# Side-chain swaps in a minibinder against a tRNA synthetase RNA-binding protein

The surface that the binder covered on its target, a tRNA synthetase RNA-binding protein, was assembled from helices, strands and the loops between them, and it displayed both nonpolar and charged side chains. The binder was a helical miniprotein of 94 residues.

Target sequence, which may represent one domain of the protein: MTAPAPQHVSIGSESIRLSPFLKFAGILDSGGDAKEAIIDGYVTVNGEVERRRGRQLQLGDVVGFEGRAFRVQA

Starting binder sequence: SPELAKLIDQAIIRLKNRGYKLAAAAIKDPKARISASSILDLADKHLKKFIKASKSFTSPEEVQAEVNKAIIALITEPDDVLDRAEAEEEAANQ

Co-folded model of the target and the binder:
Amino acid sequence: MTAPAPQHVSIGSESIRLSPFLKFAGILDSGGDAKEAIIDGYVTVNGEVERRRGRQLQLGDVVGFEGRAFRVQA
Amino acid sequence: SPELAKLIDQAIIRLKNRGYKLAAAAIKDPKARISASSILDLADKHLKKFIKASKSFTSPEEVQAEVNKAIIALITEPDDVLDRAEAEEEAANQ
């Protein structure tokens, strides 16, 4: 099983924090689930594990979760 | 134009539905620290802002960008309340 090509997620602005991004993109439906997933090390940003919920994502960043990839886009 | 007005109406529905989804999640979550009614008040605020701003929209891309920004703000405001409470708790423990 391999990671699919990144899905593009248009946020309408230049940046977004990681936890709101997971909820906006529909990756995780609740803030508690998003917080736990990030803190527990299940989320990557540009291939590296990110444990900070407030990580600021810039356009072009790629968020990874459960073998899925999501590119932040304007 | 009629095409742009239709896209704005669709965006309004999308924003309303996202507010409902967030409020429903707060009702179902026993650990929720923000009430469903507060979420619905926030959703109404962002909807009114979007509708007012929509009078000046000129393109489908602008409609999409602006509704996405409104939804993100609606999602972010409850998280900002939680993050502020956590930061105050951490500062008190220093």

All structures and binding effects described here were predicted by a model, and experiments might show otherwise. Each mutant carried one swap in the binder and was compared with the running best from which it was made.

## R18W

The R18W mutant ranked better than the starting design and became the running best. In the binder's first helix, arginine had made a hydrogen bond to the backbone of target K23, whereas tryptophan lay against target F24. Covering this phenylalanine with a broad aromatic ring was probably worth more than the lost polar contact.

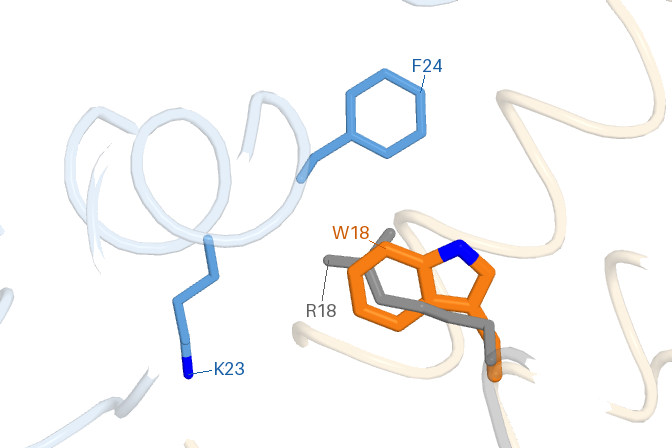
R18W beside target K23 and F24, with the old side chain in gray, the new one in orange and target residues in blue. Throughout, dashed lines are the polar contacts of just the one model drawn; a bond that most other predictions lack is treated as absent in the text.

## D79E

With D79E, in the third helix, the design was expected to be a stronger binder, and the swap was carried forward. Aspartate had formed a salt bridge with target K23. Glutamate preserved it, added a hydrogen bond to target S19 and rested against target P20. Its extra methylene apparently let the same charge reach farther across the target helix.

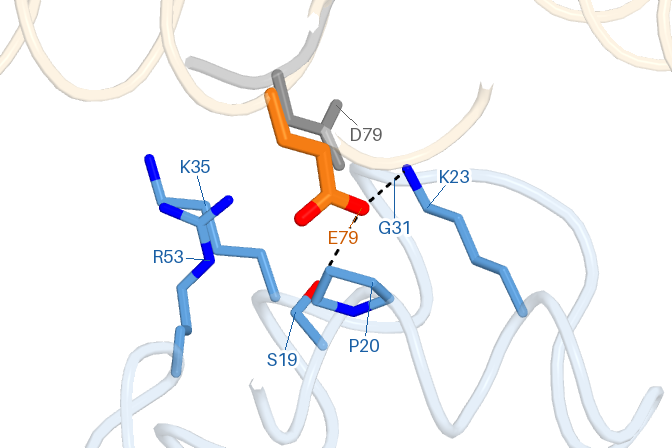
D79E with target S19, P20, K23 and nearby residues.

## W18I

W18I ranked far worse, so tryptophan stayed. In the running best, the indole lay against target K23 and F24, but isoleucine only grazed target I27. The binder also moved on the target, and its T76 lost contact with target P20. A short, branched side chain seemed unable to span the gap, despite being hydrophobic.

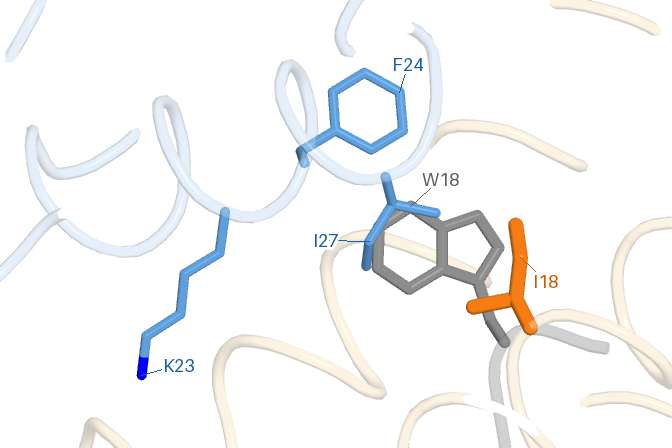
W18I with target K23, F24 and I27.

## I75V

A much weaker binder was expected from I75V, which was set aside. Isoleucine in the third helix had nestled against target P20, K23 and F24, while valine reached P20 and K23 alone. The side chains differ by a single carbon, so the large penalty suggested that a close fit against F24 mattered here.

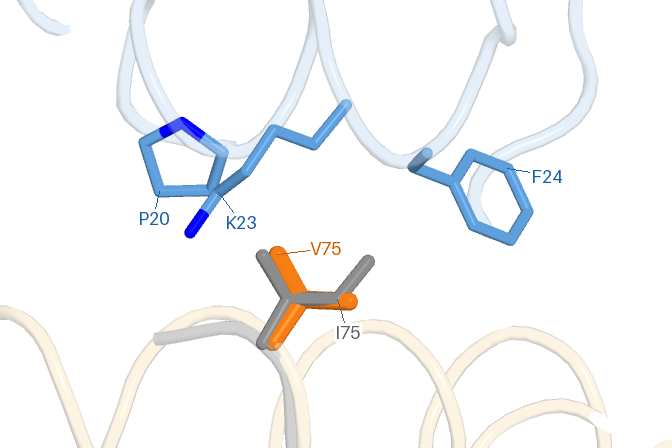
I75V with target P20, K23 and F24.

## K69Q

The K69Q mutant ranked about level with the running best and was not retained. Like lysine, glutamine at this third-helix position lay along target G12 and S13, and it added a hydrogen bond to the G12 backbone. That bond may simply have replaced one to water, for little net gain.

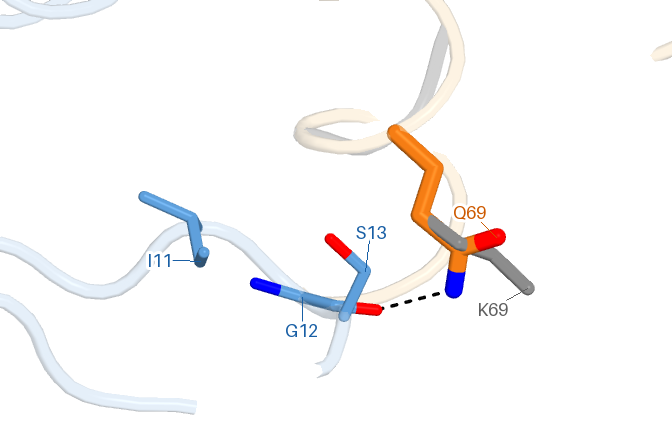
K69Q with target I11, G12 and S13.

## N68D

Swapping in aspartate with N68D gave a mutant that ranked worse, and asparagine was kept. From the third helix, asparagine had hydrogen-bonded to the backbone of target S10 and touched target I11 and F24. Aspartate held only the F24 contact. Its side chain cannot donate a hydrogen bond as the amide can, and its charge was probably unwelcome beside nonpolar residues.

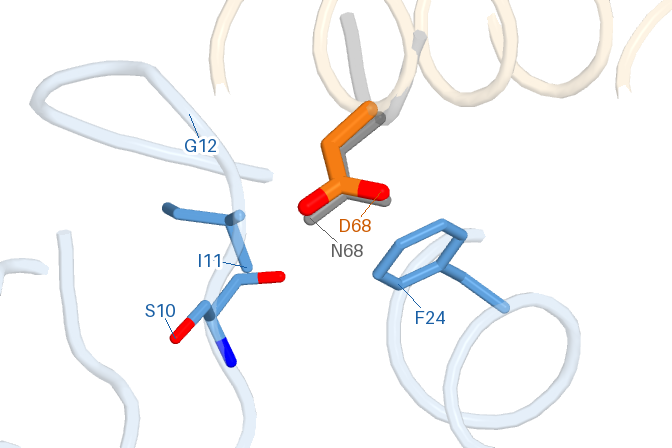
N68D with target S10, I11, G12 and F24.

## E79Y

E79Y was expected to be a far weaker binder and was discarded. Glutamate's hydrogen bond to target S19, contact with P20 and salt bridge with K23 gave way to a glancing contact with K23, and the binder settled differently. The bulky, neutral ring evidently made a poor substitute for a flexible acid beside serine and lysine.

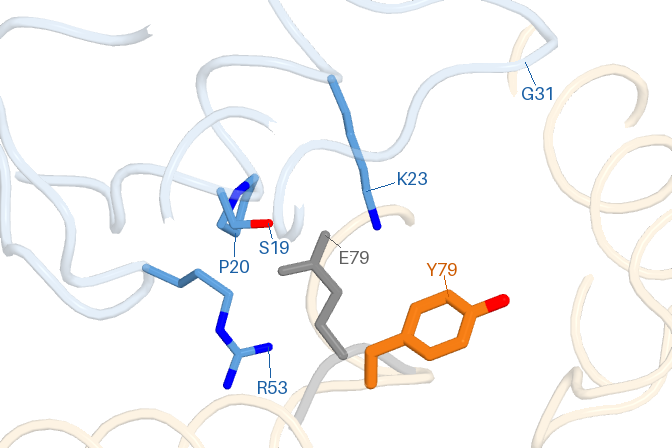
E79Y with target S19, P20, K23, G31 and R53.

## D80P

The D80P mutant ranked worse, leaving the running best unchanged. Aspartate had paired with target R17, whereas proline found no lasting partner. The binder repositioned so that its V81 met target R17, P20 and R53, but its T76 left target P20 and its E79 left target S19 and P20. Proline lacks a backbone amide hydrogen and may have distorted the third helix, an effect that could not be separated from the loss of charge.

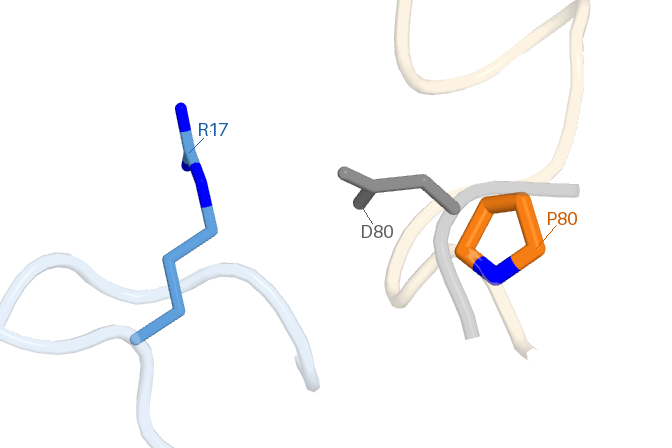
D80P with target R17.

## E86F

A weaker binder was predicted for E86F, and it was not pursued. Glutamate, late in the third helix, had formed salt bridges with target K35 and R53. Phenylalanine made no persistent contact with the target, presumably because an uncharged ring had little to offer these basic side chains at this position.

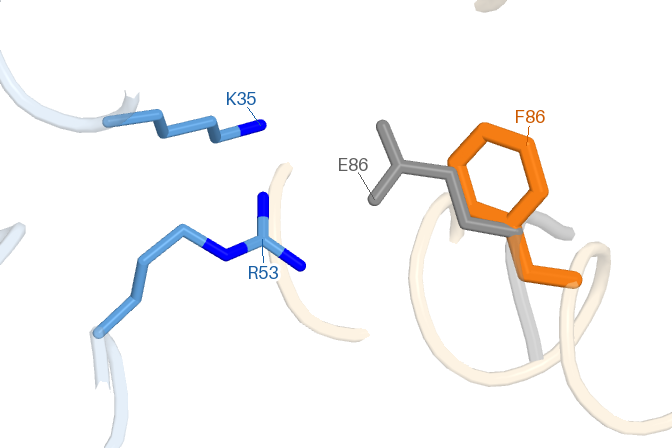
E86F with target K35 and R53.

## I71L

I71L ranked worse, and isoleucine remained in the third helix. Either isomer rested against target F24, so the contacts did not explain the difference. The position of the branch may have altered how closely the side chain fitted the ring.

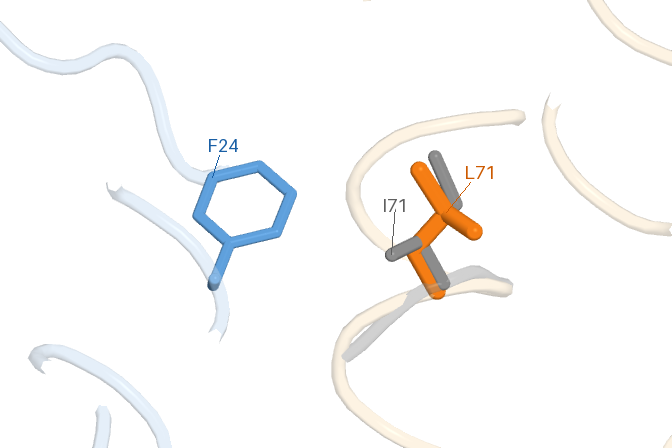
I71L with target F24.

## D83Y

With D83Y the ranking hardly moved, and aspartate was retained. In the running best, this third-helix residue formed salt bridges with target R17 and R53. Tyrosine instead lay across target R17, P20, R53 and G54. Aromatic rings can sit favorably against arginine, and the new packing plausibly offset the lost charge pairing.

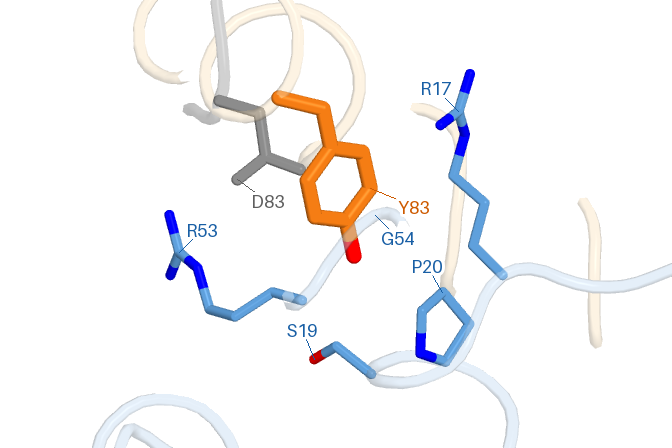
D83Y with target R17, S19, P20, R53 and G54, the old binder being superimposed on the new pose.

## P78A

The P78A mutant ranked better and took over as the running best. Neither proline nor alanine engaged the target consistently, but the neighboring binder residue E79 gained a salt bridge with target R53. The benefit was therefore likely indirect: alanine favors helical structure and may have let the third helix present its glutamate at a better angle.

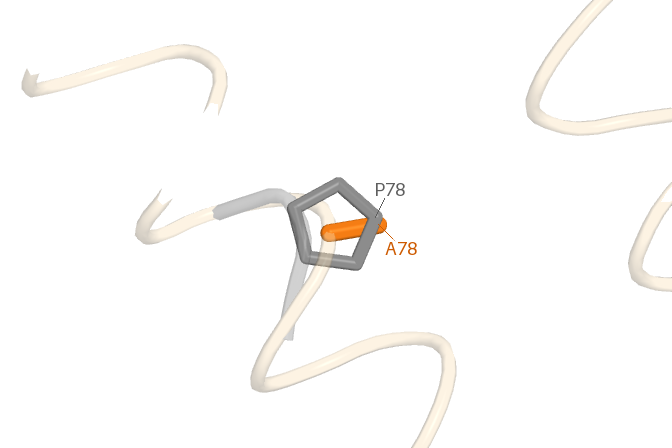
P78A in the binder, with no target residue near enough to be drawn.

## E79S

E79S ranked far worse than the new running best, so glutamate stayed. It had hydrogen-bonded to target S19, lain along S19, P20 and K23, and formed salt bridges with K23 and R53. Serine offered only a hydrogen bond to K23, and binder T76 lost its contact with target P20. Taken with the aspartate and tyrosine variants, this implied that the position needed both negative charge and reach.

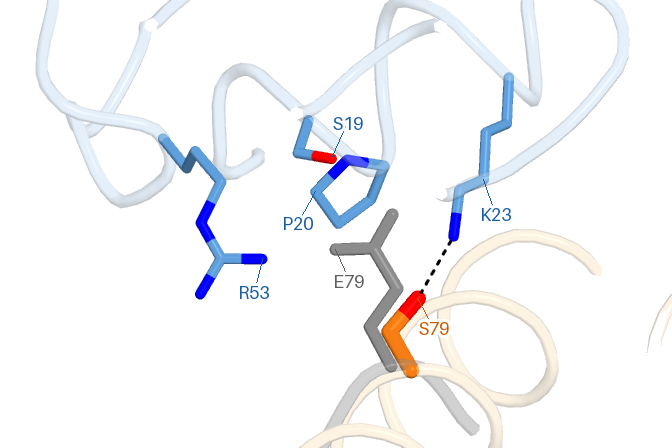
E79S with target S19, P20, K23 and R53.

## W18Y

The W18Y mutant was expected to be a weaker binder and was dropped. Tyrosine exchanged tryptophan's packing against target F24 for hydrogen bonds to the backbone of target K23 and F24. As with the original arginine, bonding to the backbone seemed less valuable than the broad nonpolar surface of an indole.

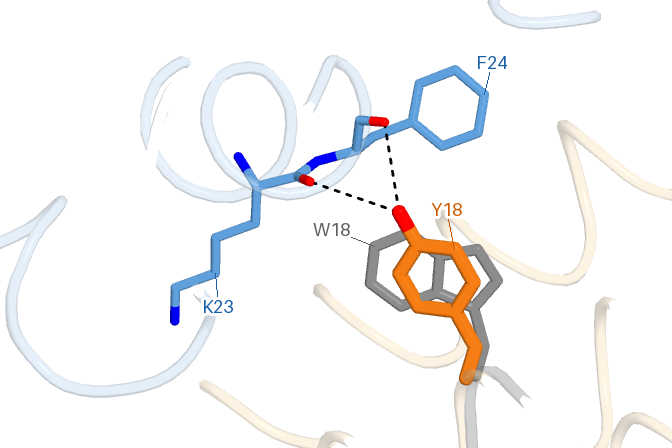
W18Y with target K23 and F24.

## E86D

Predicted binding was essentially unchanged by E86D, which was not carried forward. In the running best, glutamate now paired only with target K35, and aspartate preserved that salt bridge. Elsewhere, binder W18 gained contact with target K23. Set beside the phenylalanine mutant, this suggested that charge mattered more than length at position 86.

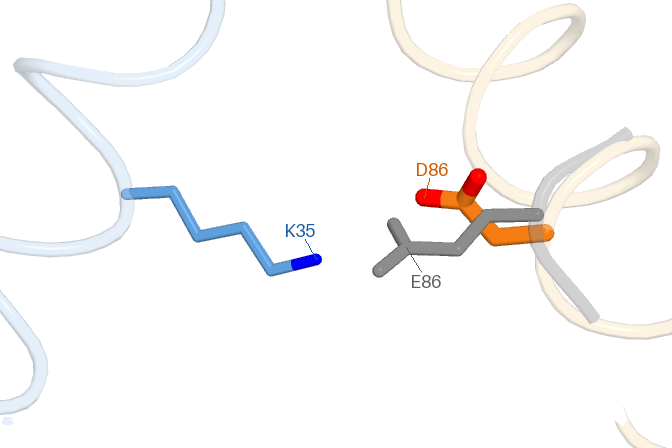
E86D with target K35.

## K21G

K21G ranked about the same as the running best, which kept its lysine. That residue, in the first helix, had formed a salt bridge with target D29, while glycine had no stable contact with the target. The bridge apparently contributed little, as is common for charge pairs exposed to water.

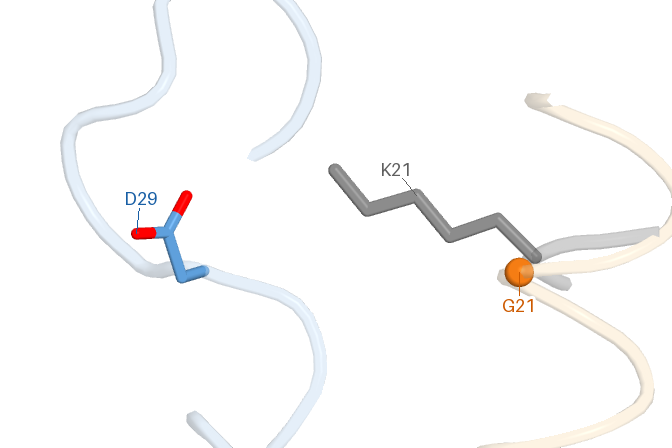
K21G with target D29.

## R18W, P78A and D79E together

The best design overall combined R18W, P78A and D79E. It ranked far better than the starting design, and its interface was predicted with confidence.

Final binder sequence: SPELAKLIDQAIIRLKNWGYKLAAAAIKDPKARISASSILDLADKHLKKFIKASKSFTSPEEVQAEVNKAIIALITEAEDVLDRAEAEEEAANQ

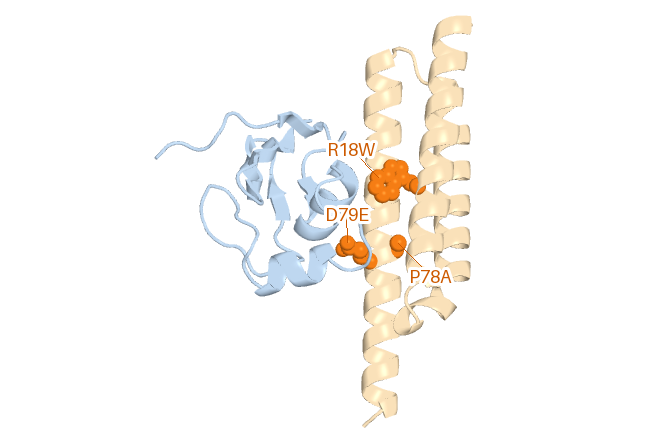
The whole final complex, with the target in pale blue, the binder in pale orange and the side chains changed by R18W, P78A and D79E as orange spheres.

The predictions favored a binder that enclosed target F24 and its neighbors with closely fitting nonpolar side chains: tryptophan at binder position 18 and isoleucine at 71 and 75. Binder I72 and T76 also lay in the interface but were never varied. At position 68, a neutral amide able to bond to the target backbone was preferred to an acid.

Toward the target's basic residues, the predictions favored glutamate at binder position 79, with alanine rather than proline before it, aspartate at 80 and either acid at 86. Positions 21, 69 and 83 each tolerated the one alternative tried. The changes to avoid were above all isoleucine at 18, valine at 75 and loss of the acid at 79, followed by tyrosine at 18, aspartate at 68, leucine at 71, proline at 78 or 80, and phenylalanine at 86.